The starting design is a 115-residue nanobody that sits against the helices of an M15 family metallopeptidase, using all three CDR loops and part of its framework. Every structure and binding effect described here is computed, with nothing measured at the bench.

The target: MSLINEQAIFLRQMCNLIDYAEQHYATTGGELERTQAQHDANVKAGRSKATRSRHMDRCAIDLHFYQLNDGKFIEVTDKARLQNLGNYWKSLDPKNRWGGDWKNPFDPWHFERGVV

The starting nanobody: QVQLVESGGGLVQAGGSLRLSCAASGFISDGDVNAWYRQAPGKEREWVAAISALDGSTKYADSVKGRFTISRDNAKNTVYLQMNSLKPEDTAVYYCYVASEDRYWGQGTQVTVSA

Residues are numbered sequentially along each chain, not by an antibody scheme. CDR2 faces target D19, Y20, Q23 and H24, while CDR1 and CDR3 meet the helix carrying target N87, K90 and S91. The binder's framework residues Y37, W47 and W105 cover that helix's end and the loop beyond it.

Is E101T better than the starting design, worse, or the same? It is predicted to bind better, and becomes the incumbent, the design the next step builds on. In CDR3, E101 forms a salt bridge with target K79 and a backbone hydrogen bond to target K90, whereas threonine only grazes target N87 and K90. Elsewhere, binder A50 and K59 settle against target Y88 and D19, respectively, which may offset those losses.

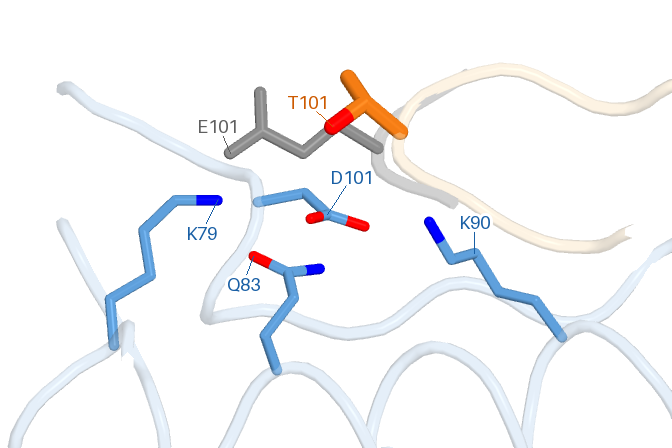
E101T near target K79, Q83 and K90, with the old side chain gray, the new one orange and target residues blue. In every panel, a dashed line is a polar contact in that particular model; the text counts only contacts that most of the models share.

What is the expected effect of D32E/S57Y? A large gain in binding, so both mutations carry forward. In CDR2, a serine that scarcely reaches the target becomes a ring resting against target Y20, Q23 and Y88, and binder D55 gains a hydrogen bond to Y20. Position 32 in CDR1 stays peripheral, and two hydrogen bonds to target N84 disappear elsewhere. Aromatic packing is a plausible contributor, but this step cannot separate the mutations.

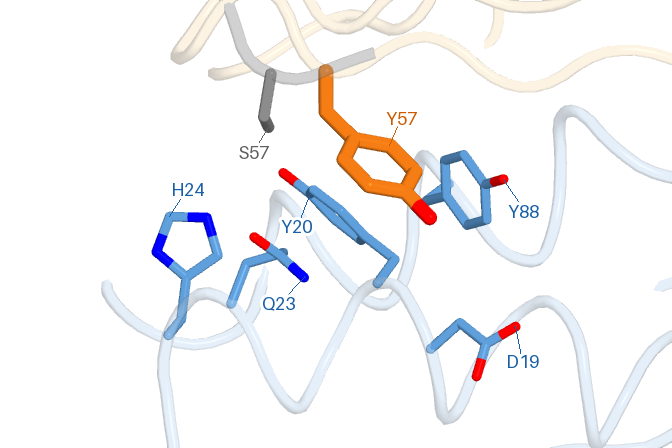
S57Y among target Y20, Q23, H24 and Y88.

Should G31K/S100D count as a gain in binding? No, the prediction is about neutral, and the incumbent stays. K31 in CDR1 adds a hydrogen bond to the backbone of target A80, and D100 in CDR3 adds one to target N87. Both keep their backbone bonds. The new bonds may do little more than replace bonds to water.

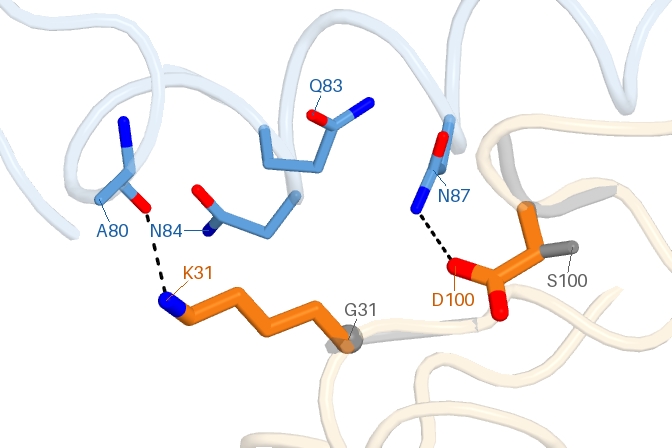
G31K/S100D beside target A80, Q83, N84 and N87.

Were the binder to carry D30L, how would it fare? Far worse than the incumbent, according to the prediction. D30 in CDR1 only brushes target N87, and the leucine variant cannot be placed reliably on the target. So faint a contact does not explain the drop.

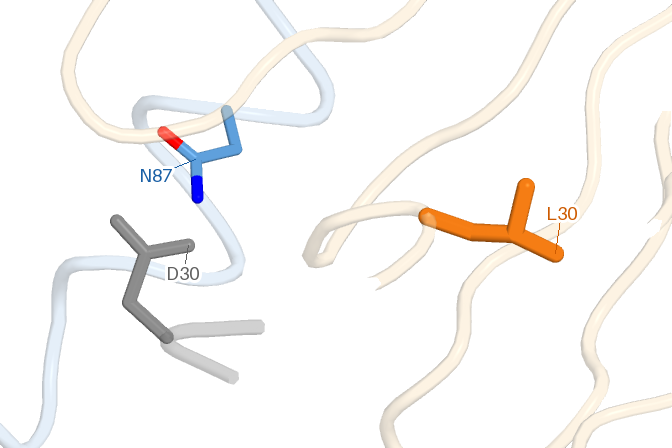
D30L laid onto the earlier pose, near target N87.

Is binding worse or better with G31K/N34T? It is computed to be better, making this the new incumbent. Lysine again reaches the backbone of target A80, which glycine cannot do, and binder S52 now nestles against target Y20. Position 34 in CDR1 has no steady target contact before or after. Since G31K/S100D is neutral, N34T may help indirectly, or S100D may have masked a benefit of lysine.

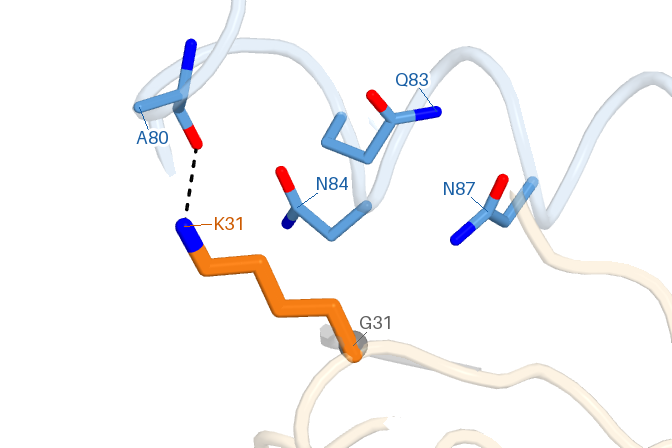
G31K with target A80, Q83, N84 and N87.

Does S52H/Y57L beat, trail or match the incumbent? It trails far behind in predicted binding. H52 keeps serine's hydrogen bond to target Y20 and adds contact with target Y88. L57 still touches Y20 but loses tyrosine's reach to target Q23 and Y88. Leucine may cover too little of this patch, or histidine may crowd CDR2.

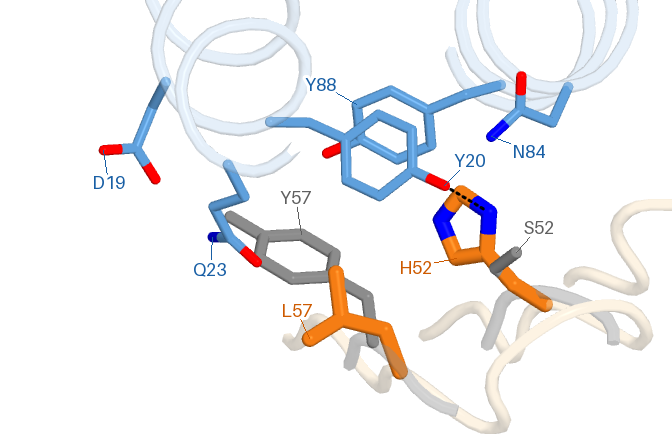
S52H/Y57L facing target Y20, Q23, N84 and Y88.

What is E32S expected to do to binding? Weaken it sharply. E32 merely skims target N87, yet with serine the complex has no dependable pose. The contacts offer no explanation, though glutamate's charge or length might support the shape of CDR1.

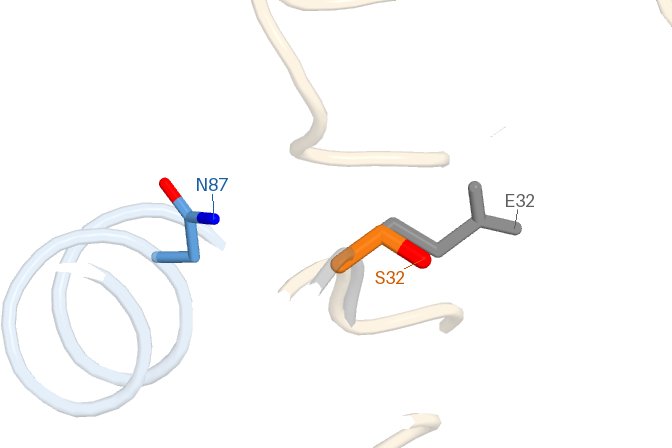
E32S overlaid on the earlier pose, beside target N87.

Does A35S/R103W qualify as a gain in binding? No, it is predicted to lose heavily. S35 turns a light touch on target S91 into a hydrogen bond to its backbone. In CDR3, however, R103 lies against target K90 and bonds to the backbone of target P94 and N96, while tryptophan makes no lasting contact. Arginine's flexible reach and multiple hydrogen bond donors probably suit this stretch better, although neither mutation is tested alone.

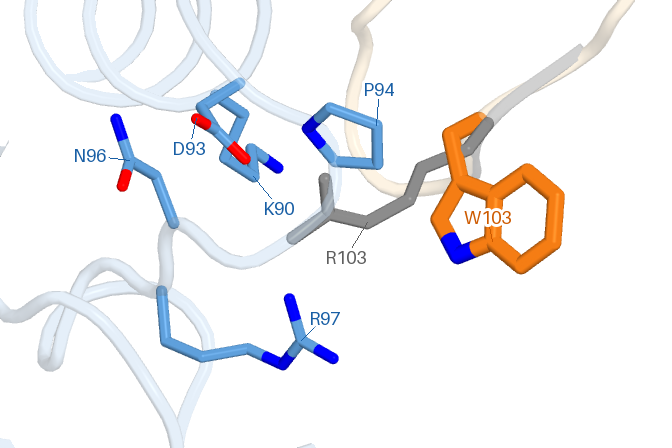
R103W near target K90, P94 and N96.

How would a binder carrying A50G/S100G fare against the incumbent? Much worse, the model suggests. A50 in CDR2 lightly touches target S91, and S100 bonds through its backbone to target K90. The variant has no trustworthy pose to inspect, but two glycines could make these loops too flexible.

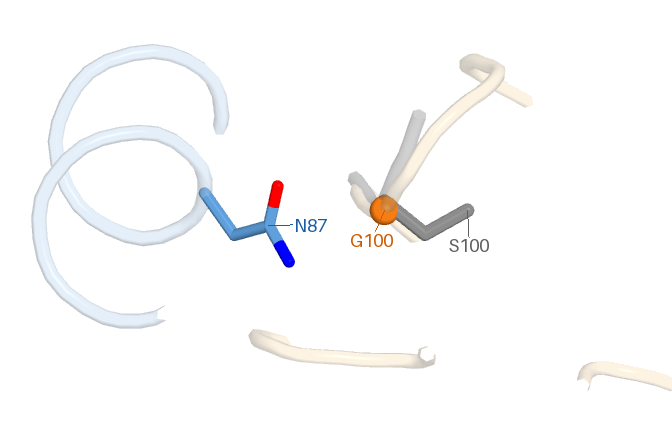
S100G placed on the earlier pose, near target N87.

Does binding come out worse or better with L54F/Y97D? Far worse in the prediction, with no reliable placement. In the incumbent, L54 in CDR2 rests on target N84, while Y97 in CDR3 lies against target S91 and bonds to the backbone of target K90. Replacing a packed ring with a short, charged side chain could be costly, as could the extra bulk at 54.

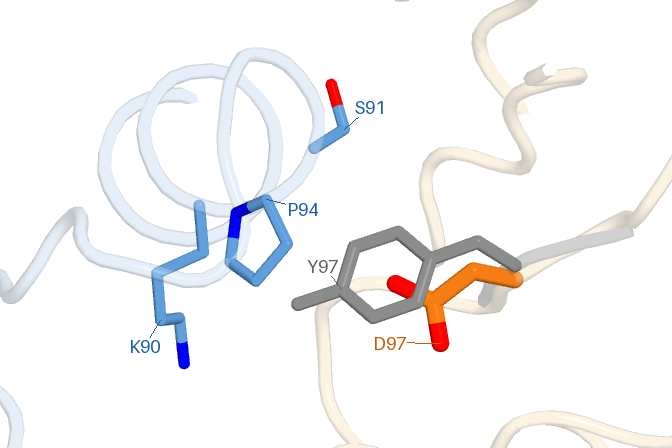
Y97D laid onto the earlier pose, with target K90, S91 and P94.

Is K31A/E32Y better than the incumbent, worse, or the same? Its modelled binding is far worse, and its pose is uncertain. Alanine cannot make lysine's side-chain bond to target A80, and tyrosine puts a large neutral ring where glutamate grazed target N87. Given E32S, losing the glutamate is a reasonable suspect.

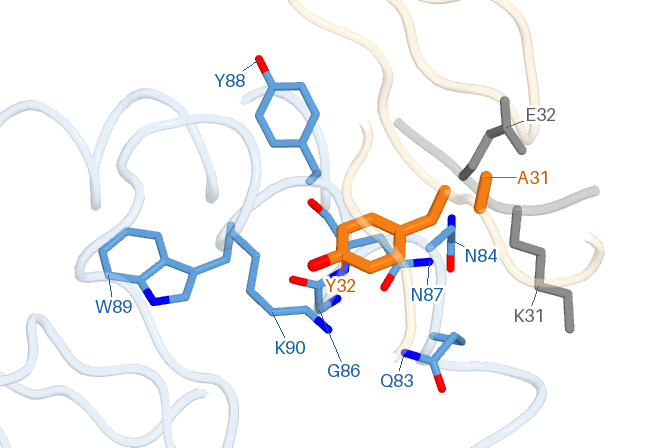
K31A/E32Y overlaid on the earlier pose, near target N84, N87, Y88 and K90.

What effect should we expect from K31R/A50K? A steep fall in predicted binding, again without a clear pose. Arginine keeps the positive charge of the lysine that bonds to target A80, while A50K puts a long, charged side chain in place of a methyl group near target S91. Crowding there is plausible but unproven.

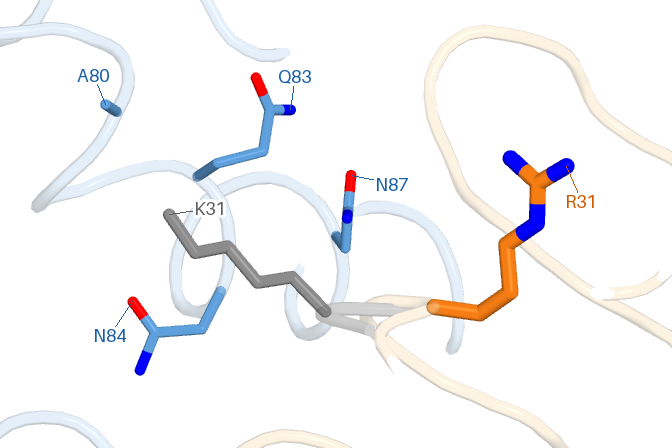
K31R placed on the earlier pose, beside target A80, Q83, N84 and N87.

Is Y97F a gain-of-binding mutation? No, predicted binding is about unchanged, and the incumbent keeps its tyrosine. Removing the hydroxyl removes the hydrogen bond to the backbone of target K90, but the ring still rests on target S91. That bond therefore appears dispensable.

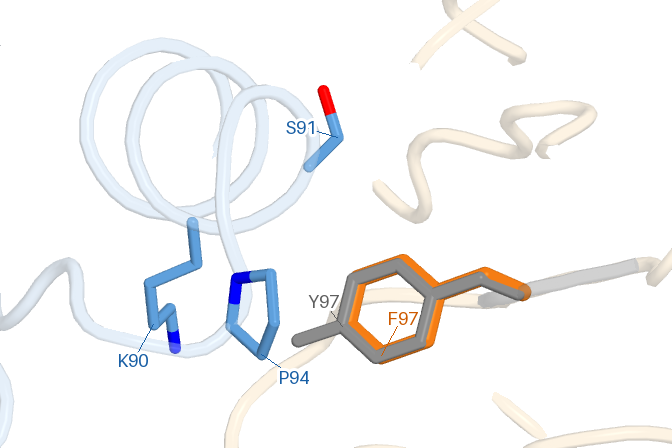
Y97F against target K90, S91 and P94.

If the binder carried E32D/D55T, how would it compare with the incumbent? It is expected to bind far less well. D55 in CDR2 hydrogen bonds to target Y20 and H24, whereas threonine only leans on H24. D32 stays peripheral, and binder K31 and S52 gain bonds to target N84. Losing the carboxylate at 55 may outweigh those gains, though shortening residue 32 could also matter.

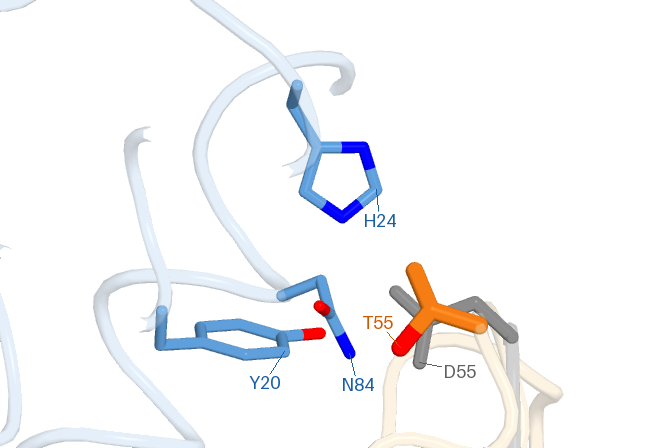
D55T with target Y20, H24 and N84.

Does K31R/Y57D make binding worse or better? Much worse, by the model's estimate. R31 trades the bond to target A80 for contact with target Q83. D57 still touches target Y20 and bonds to target H24, but gives up target Q23 and Y88. Binder S52 and D55 also lose their bonds to Y20, suggesting that the tyrosine helps organize its neighbours.

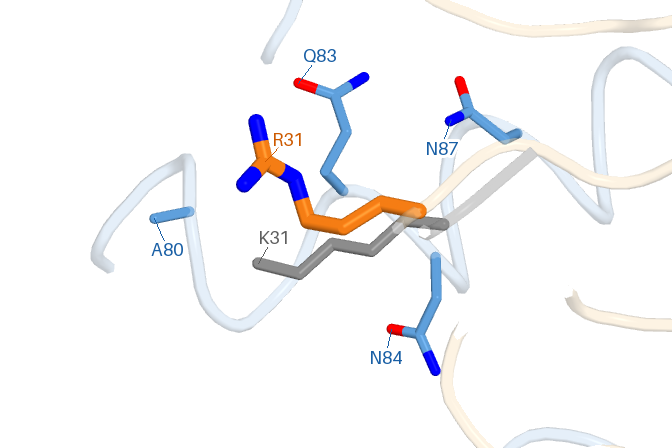
K31R among target A80, Q83, N84 and N87.

Is K31G/Y57S better, worse or level with the incumbent? It is predicted to be worse. Restoring these starting residues removes the bond to target A80 and the packing of position 57 against target Q23 and Y88. Binder S52 and D55 again lose their bonds to target Y20, which fits a supporting role for Y57 without isolating it.

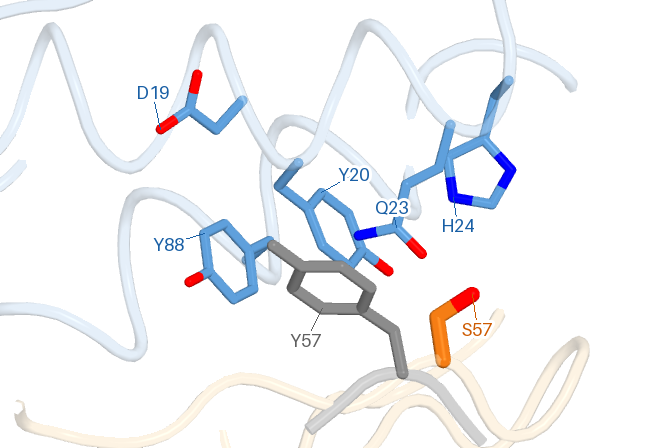
Y57S facing target Y20, Q23, H24 and Y88.

The best design overall carries G31K/D32E/N34T/S57Y/E101T. It has a confidently modelled interface and is predicted to bind far better than the starting nanobody.

Its sequence: QVQLVESGGGLVQAGGSLRLSCAASGFISDKEVTAWYRQAPGKEREWVAAISALDGYTKYADSVKGRFTISRDNAKNTVYLQMNSLKPEDTAVYYCYVASTDRYWGQGTQVTVSA

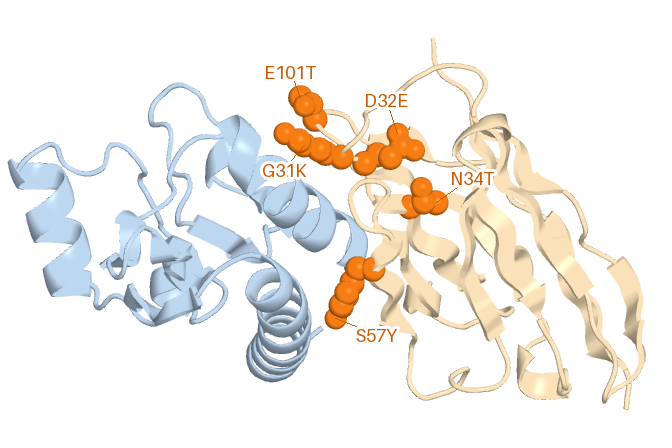
The whole final complex, with the target pale blue, the binder pale orange and side chains that differ from the start as orange spheres.

The predictions favor a binder that holds two patches of this target. Around target Y20, Q23, H24 and Y88, they favor a CDR2 with tyrosine at 57, aspartate at 55 and a small polar serine at 52, while binder K59 pairs with target D19. Along target N87 to N96, they favor small packing residues at binder 33 and 99, the framework aromatics Y37, W47 and W105, either tyrosine or phenylalanine at 97, and arginine at 103 to reach the target's backbone. In the binder, threonine is preferred to glutamate at 101, and K31 with T34 is favored as a pair.

They disfavor D30L and E32S, so those CDR1 acids are worth keeping despite their faint contacts. On the less certain evidence of paired mutations, they also argue against losing the ring at binder 57 or 97, threonine at 55, tryptophan at 103, lysine at 50, and glycines at 50 and 100 together.